Client: What is the starting design, and how does it sit on its target?

Consultant: It is a nanobody against a DUF4185 domain-containing protein from Cadophora, possibly just one domain of it.

Target: MIRVTPGTKVPIANLTGPLITGPEGLQVGLMTVLKAEGYIYVYSNGEPENFVVGRAKLSNAFDATKYQFLKKTETWVTGIPKANDTSYGIQGYVRSSGQGSIMYSNYLKKYLLFTGAYGYYMNFYTSDTPYGPWSGRYILTVECGYEINVHPQFSPGGNHRILYISSGAQDGITMYKVEFKY

Starting nanobody: QVQLVESGGGLVQAGGSLRLSCAASGRTISYAIVAWFRQAPGKEREFVAAVNPGGSTNYADSVKGRFTISRDNAKNTVFLQMNSLKPEDTAVYYCAADPYIIRTYKEEYFEYWGQGTQVTVSS

Predicted structure:
Amino acid sequence: MIRVTPGTKVPIANLTGPLITGPEGLQVGLMTVLKAEGYIYVYSNGEPENFVVGRAKLSNAFDATKYQFLKKTETWVTGIPKANDTSYGIQGYVRSSGQGSIMYSNYLKKYLLFTGAYGYYMNFYTSDTPYGPWSGRYILTVECGYEINVHPQFSPGGNHRILYISSGAQDGITMYKVEFKY
Amino acid sequence: QVQLVESGGGLVQAGGSLRLSCAASGRTISYAIVAWFRQAPGKEREFVAAVNPGGSTNYADSVKGRFTISRDNAKNTVFLQMNSLKPEDTAVYYCAADPYIIRTYKEEYFEYWGQGTQVTVSS
Repeated sequence: MIRVTPGTKVPIANLTGPLITGPEGLQVGLMTVLKAEGYIYVYSNGEPENFVVGRAKLSNAFDATKYQFLKKTETWVTGIPKANDTSYGIQGYVRSSGQGSIMYSNYLKKYLLFTGAYGYYMNFYTSDTPYGPWSGRYILTVECGYEINVHPQFSPGGNHRILYISSGAQDGITMYKVEFKY
Repeated sequence: QVQLVESGGGLVQAGGSLRLSCAASGRTISYAIVAWFRQAPGKEREFVAAVNPGGSTNYADSVKGRFTISRDNAKNTVFLQMNSLKPEDTAVYYCAADPYIIRTYKEEYFEYWGQGTQVTVSS
């Protein structure tokens, strides 16, 4: 975890090492994070059947011991899961390669989780909550690069009918415009 | 999005060797997990070997020391070198690929599959 002091011309960073590293290679929060409902939510790849979601209250965001992880039984428990433990994760079947981006859509009235893999199409999933259950996979016919970042702040009028999504490519960053119609 | 075609199967005497190839087209598999599965008559499909994008490998216990999986990203191809073949290695061998994270090599986690190639080991 790196702490950065905002508001300076030269950022001041304290590198204290990884905040949350799980057994057997689970890197908590590697995929994406979300501030919602007074929590910080952290999203990590497990098996396709256990896309791991953790959270802590915002006041405890830098205390690894305060993070809880959602079990398939819909209970929040402490202790960093093993990456291949299928008793954790969200309800639903989420496919991810370790990159993702999440937002709340004012247009769809749902959380949108964008995922993908290098050289394949981007996907997204929807949920009424930050932690699932997630919809079936929606495929966007645009190529995924090294990362996925949705930029809801660029949506005209803030209603998110139009979204801008960036992804890394061999020669830079490509910005995609996605329009939701009904 | 990706098509997989296996080749190199056939009939071989016990103790012999075969090299299977899995050629991919449509998309690169350089950043995908590629695995071999096999299915003997009347049995469930079982994991044989996998190679991760970074080059690390994993093998079923029944083939460790006899089989070697490798990839050639320039040819978009994965190989399974099978040495010291036994009659119980007789099966249809399937190539599978997935660009997402898989840590337990369950067949239901792989999205892309070849049609299979028959390997028959006579005693």

All structures and binding outcomes here are computed, not measured. Numbering runs sequentially along each chain, without an antibody scheme.

The binder's CDR3 lies across target loops containing Asn45 to Glu49, Arg95 to Ser97, and Gly116 to Ala117. CDR1 and the N-terminus meet target Tyr118 to Tyr121.

Client: Is Tyr100Arg/Arg103Gln/Tyr109Glu an upgrade?

Consultant: No, a large predicted downgrade, with no reliable pose. Binder Tyr100 lies against target Arg95, Arg103 hydrogen-bonds to the backbone of target Asn45, and Tyr109 rests on target Glu47 to Glu49. Both tyrosine replacements could meet like charges, but no mutation is isolated.

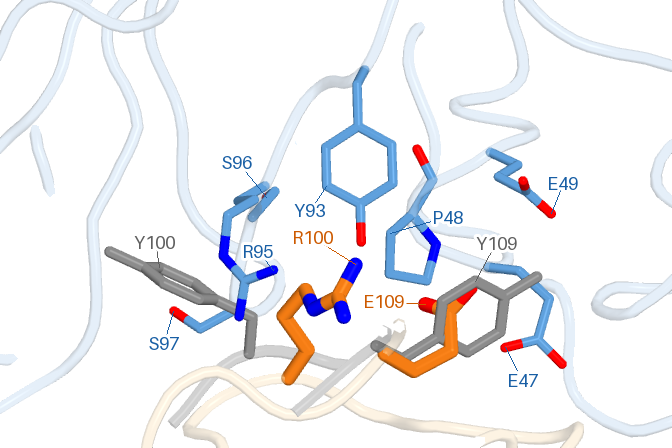
Tyr100Arg and Tyr109Glu overlaid on the earlier pose near target Arg95 and Glu49, with old side chains gray, new ones orange and target residues blue. In every panel, a dashed line is a polar contact in that particular model; the discussion ignores those that don't recur across predictions.

Client: Is Tyr109Trp expected to increase affinity?

Consultant: No; a large decrease is expected, and the pose becomes uncertain. The tyrosine hydrogen-bonds to target Glu49 while packing against that loop. Tryptophan is bulkier and lacks the hydroxyl, so aromatic character alone seems insufficient.

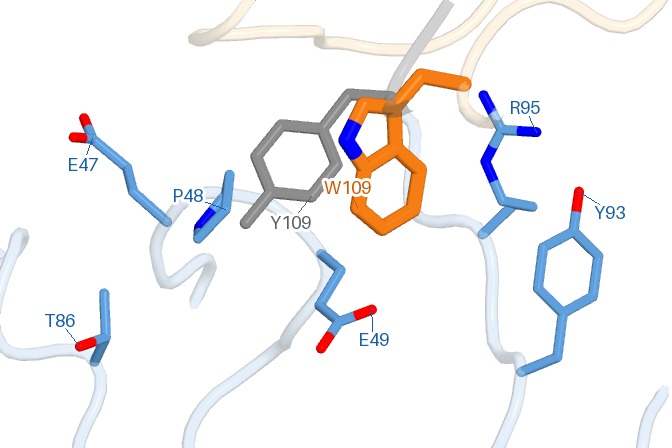
Tyr109Trp beside target Glu47, Pro48 and Glu49.

Client: What does Glu111Gln do to binding?

Consultant: Predicted binding becomes much weaker, with no dependable pose. The glutamate forms salt bridges with target Arg95 and Arg137. Glutamine is similar in size but neutral, suggesting that the charge matters.

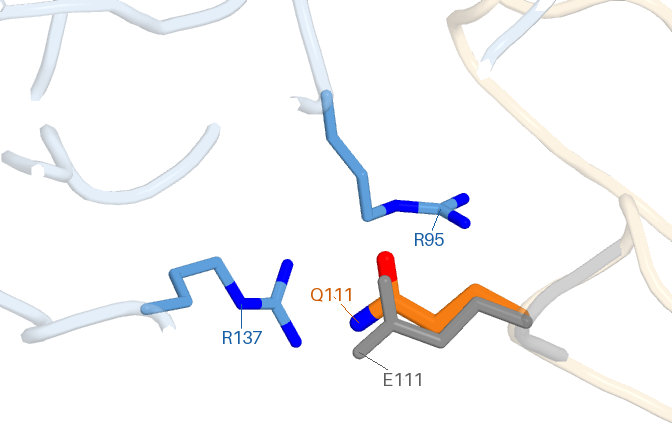
Glu111Gln overlaid on the earlier pose near target Arg95 and Arg137.

Client: Is Asp98Val/Ile101Thr/Thr104Arg predicted to improve on the incumbent?

Consultant: Yes, an improvement, and it becomes the incumbent. Binder Arg104 replaces threonine's side-chain hydrogen bond to target Glu47 with a salt bridge, keeping the backbone bond. Thr101 retains its backbone bond to target Ser96 but loses isoleucine's packing, and Val98 gives up a salt bridge to target Arg95. Elsewhere, binder Tyr109 gains contact with target Tyr93, while it and Arg103 each lose a hydrogen bond. The new charge pair may outweigh the losses, though the mutations cannot be credited separately.

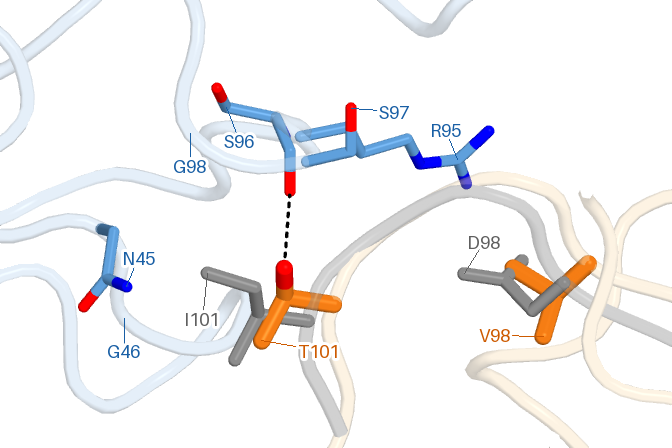
Ile101Thr and Asp98Val near target Asn45, Arg95 and Ser96.

Client: Is Arg27Met/Arg104His/Tyr109His an upgrade?

Consultant: No, a steep predicted downgrade, without a settled pose. The arginines pair with target Glu143 and Glu47, respectively, which methionine and a mostly neutral histidine would struggle to do. The Tyr109 packing changes too, so the cause is unclear.

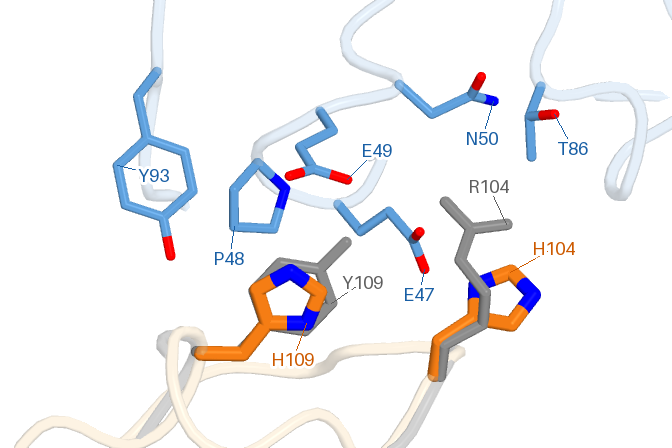
Tyr109His and Arg104His overlaid on the earlier pose near target Glu47 and Glu49.

Client: Should Tyr100Arg alone increase affinity?

Consultant: No; a sharp decrease is expected, and no convincing pose emerges. In the incumbent, the tyrosine fits against target Arg95, Ser96, Gly116 and Ala117, hydrogen-bonding to target Asn123 and Arg137. Arginine probably loses that fit and adds repulsion.

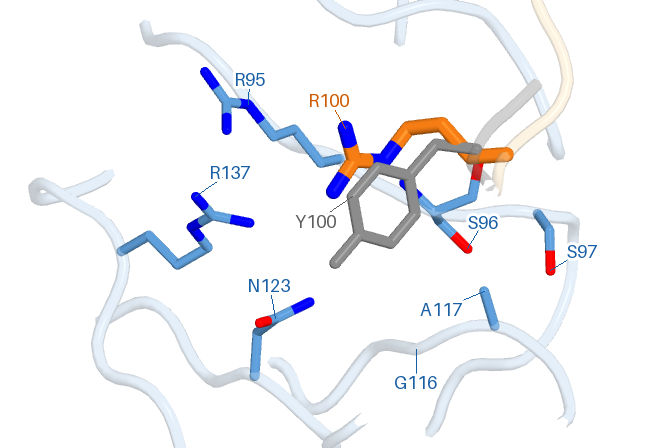
Tyr100Arg overlaid on the earlier pose near target Arg95, Asn123 and Arg137.

Client: What consequence does Arg27Gly have?

Consultant: Modelled binding becomes far weaker, with the placement uncertain. This CDR1 arginine pairs with target Glu143, hydrogen-bonds to the backbone of target Gly119 and leans on target Tyr120. Glycine has no side chain for these jobs.

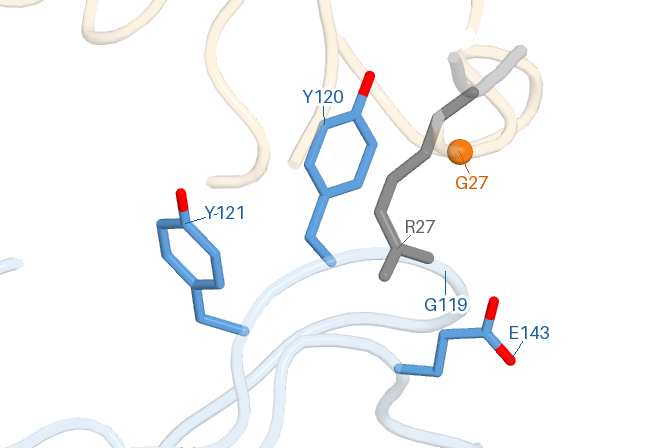
Arg27Gly near target Gly119, Tyr120 and Glu143.

Client: Is Ile29Phe/Thr101Asp/Arg104Ser predicted to beat the incumbent?

Consultant: No, a long step backward, with no trustworthy pose. Binder Ile29 only grazes target Tyr120, and Thr101 binds through its backbone. Losing the Arg104 salt bridge while adding an acid near the target's acidic loop is a plausible, unseparated cause.

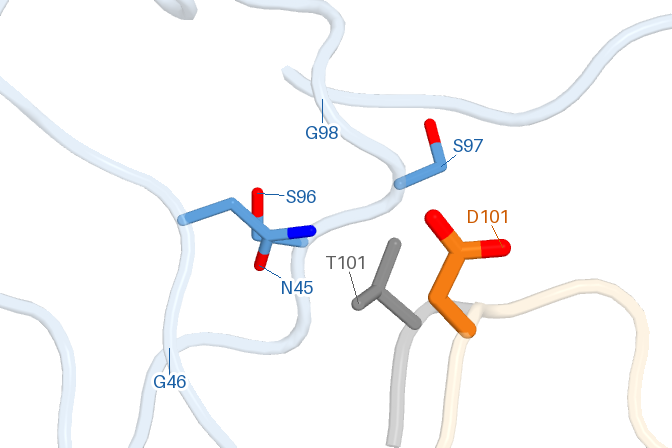
Thr101Asp near target Asn45, Ser96 and Ser97.

Client: Is Lys106Asn an upgrade?

Consultant: No, a major predicted downgrade. In the incumbent, this CDR3 lysine forms a salt bridge with target Glu49. The shorter, neutral asparagine makes no lasting contact, and binder Glu108 loses its backbone bond to target Tyr93. The charge pair may steady this whole stretch.

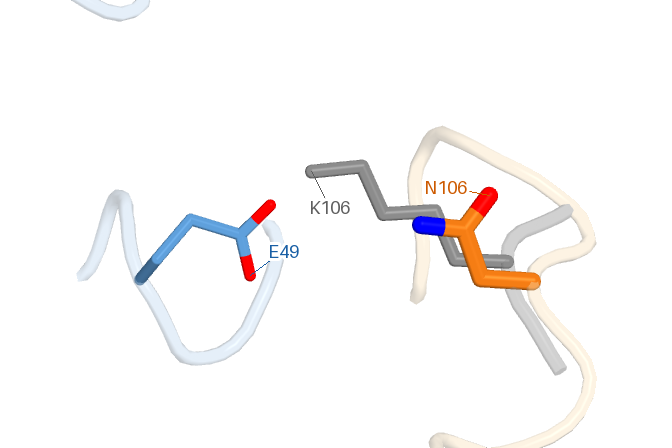
Lys106Asn near target Glu49.

Client: Is Arg27His/Tyr31Leu/Thr101Met expected to raise affinity?

Consultant: No; a large decrease is expected. Binder His27 touches target Tyr118 and Gly119 but loses arginine's salt bridge and hydrogen bond. Leu31 only brushes target Tyr118, where tyrosine packs, and binder Tyr100 loses contact with target Gly116. Met101 adds packing against target Asn45 and Ser97, apparently without compensating.

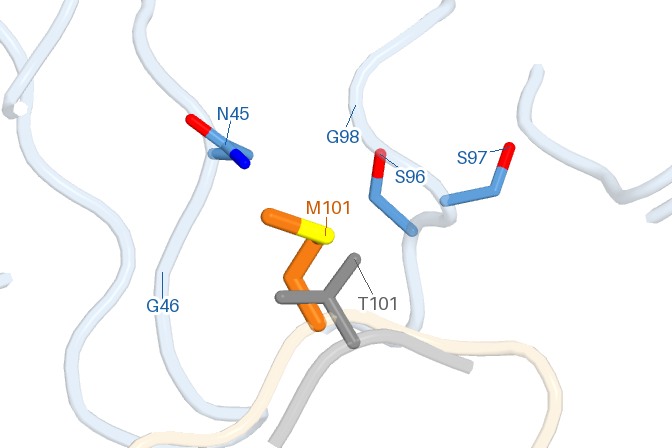
Thr101Met near target Asn45, Ser96 and Ser97.

Client: How does Pro99Arg affect binding?

Consultant: Predicted binding becomes much weaker, and the pose is unresolved. Proline nestles against target Ala117 and Tyr120 and restricts the CDR3 backbone. A long, charged side chain probably disrupts both roles.

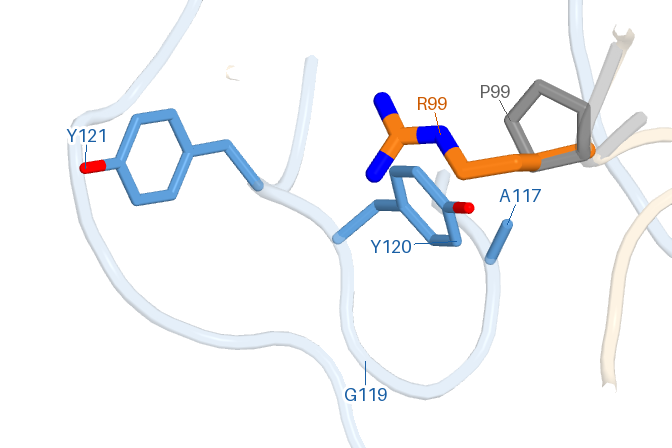
Pro99Arg overlaid on the earlier pose near target Ala117 and Tyr120.

Client: Is Tyr100Ser a predicted improvement on the incumbent?

Consultant: No, a big step backward. Serine hydrogen-bonds to the backbone of target Ser96 but loses the ring's packing and its bonds to target Asn123 and Arg137. Binder Glu108 gains a backbone bond to target Arg95, while Tyr109 loses contact with target Tyr93. A hydroxyl seems insufficient without the ring's bulk and reach.

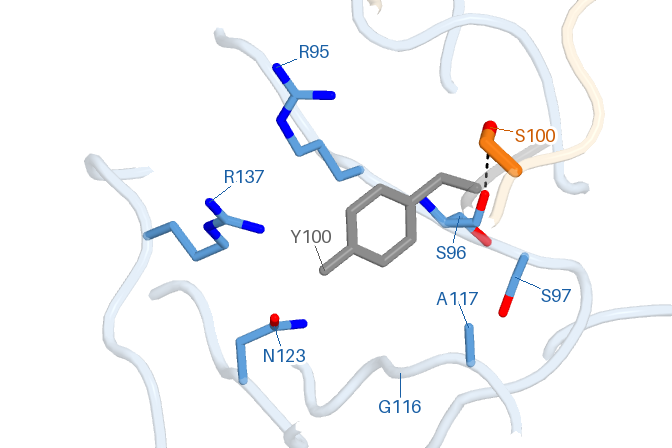
Tyr100Ser near target Ser96, Asn123 and Arg137.

Client: Is Glu111Asp an upgrade?

Consultant: No, a severe predicted downgrade, with no reliable pose. Aspartate keeps the charge but is one carbon shorter. Given the glutamine result, bridging target Arg95 and Arg137 appears to need both charge and length.

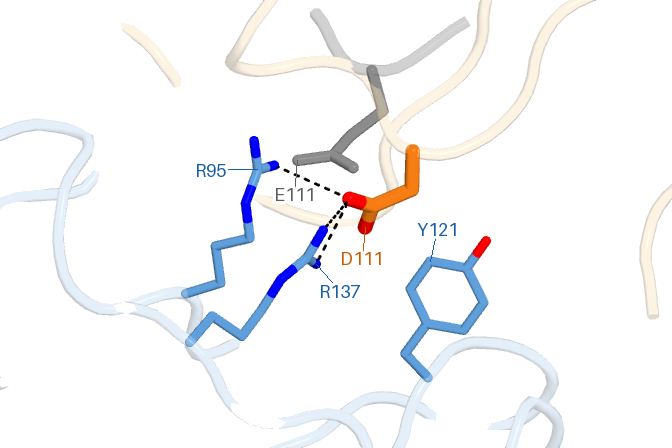
Glu111Asp overlaid on the earlier pose near target Arg95 and Arg137.

Client: Is Pro53Arg expected to increase affinity?

Consultant: Yes, an increase is expected, and this variant becomes the incumbent. Neither residue at this CDR2 position touches the target consistently. Binder Thr101 gains packing against target Gly46, but the contacts do not really explain the result.

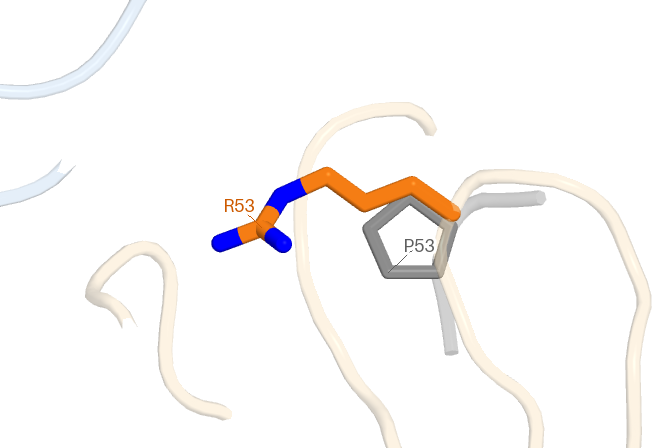
Pro53Arg, with no target residue close enough to draw.

Client: What does Arg27Gly/Arg104Asp/Tyr109Phe do to binding?

Consultant: Computed binding becomes far weaker, without a dependable pose. Arg27Gly is already damaging alone. Binder Asp104 would also face target Glu47 with a like charge, and Phe109 lacks a hydroxyl for target Glu49, but their separate costs are unknown.

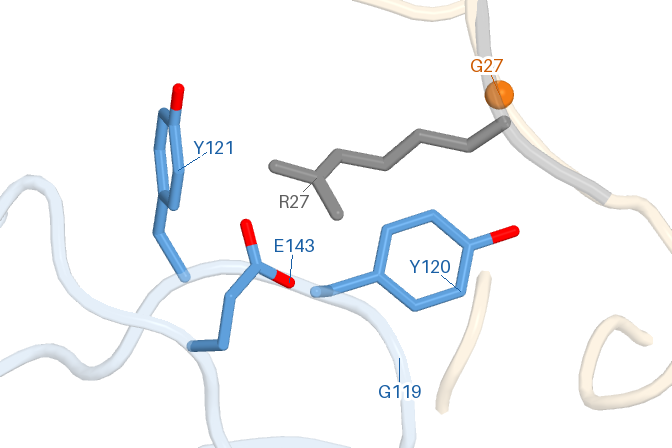
Arg27Gly overlaid on the earlier pose near target Tyr120 and Glu143.

Client: Is Thr101Gly/Arg104Thr/Glu111Asp predicted to improve on the incumbent?

Consultant: No, a large step backward, with an uncertain pose. Binder Thr101 now hydrogen-bonds to target Asn45 and touches target Gly46. This variant removes that side chain and the Arg104 salt bridge, though Glu111Asp alone may account for the drop.

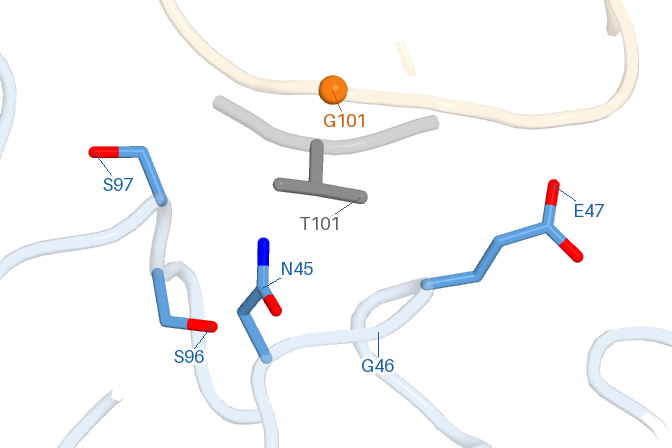
Thr101Gly overlaid on the earlier pose near target Asn45, Gly46 and Ser96.

Client: Is Pro99Thr/Tyr100Asn/Arg104Leu an upgrade?

Consultant: No, a heavy predicted downgrade, with no settled pose. It removes both rings that pack against target Ala117, and leucine cannot form a salt bridge with target Glu47. Any of these could contribute.

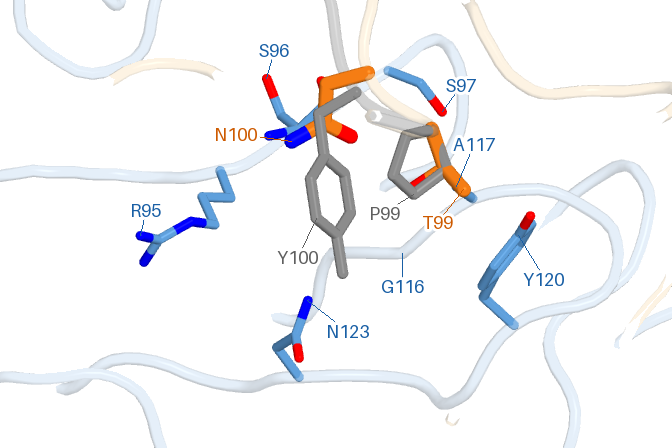
Tyr100Asn and Pro99Thr overlaid on the earlier pose near target Ala117, Tyr120 and Asn123.

Client: Which design is best overall?

Consultant: The one carrying Pro53Arg/Asp98Val/Ile101Thr/Thr104Arg. It is predicted to bind far better than the start, with moderate confidence in its interface.

Final nanobody: QVQLVESGGGLVQAGGSLRLSCAASGRTISYAIVAWFRQAPGKEREFVAAVNRGGSTNYADSVKGRFTISRDNAKNTVFLQMNSLKPEDTAVYYCAAVPYTIRRYKEEYFEYWGQGTQVTVSS

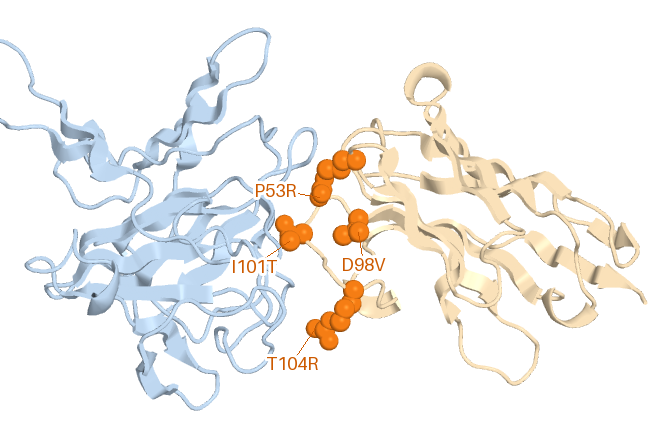
The final complex, with the target pale blue, the binder pale orange and the changed side chains as orange spheres.

Client: What does this target want from a binder?

Consultant: The predictions favor matched charges: binder Arg27 for target Glu143, Lys106 for target Glu49, and Glu111 for target Arg95 and Arg137. Binder Arg104 suits target Glu47, although it is never isolated. They also favor compact Pro99 against target Ala117 and Tyr120, and tyrosines that both pack and hydrogen-bond: Tyr100 reaching target Asn123, and Tyr109 reaching target Glu49. Binder position 101 keeps its backbone bond to target Ser96 with several side chains, and Arg53 helps for unclear reasons.

They disfavor neutralizing or shortening those charged side chains, placing like charges together, and replacing the rings at binder positions 99, 100 and 109. Even conservative mutations such as Glu111Asp and Tyr109Trp carry large predicted costs.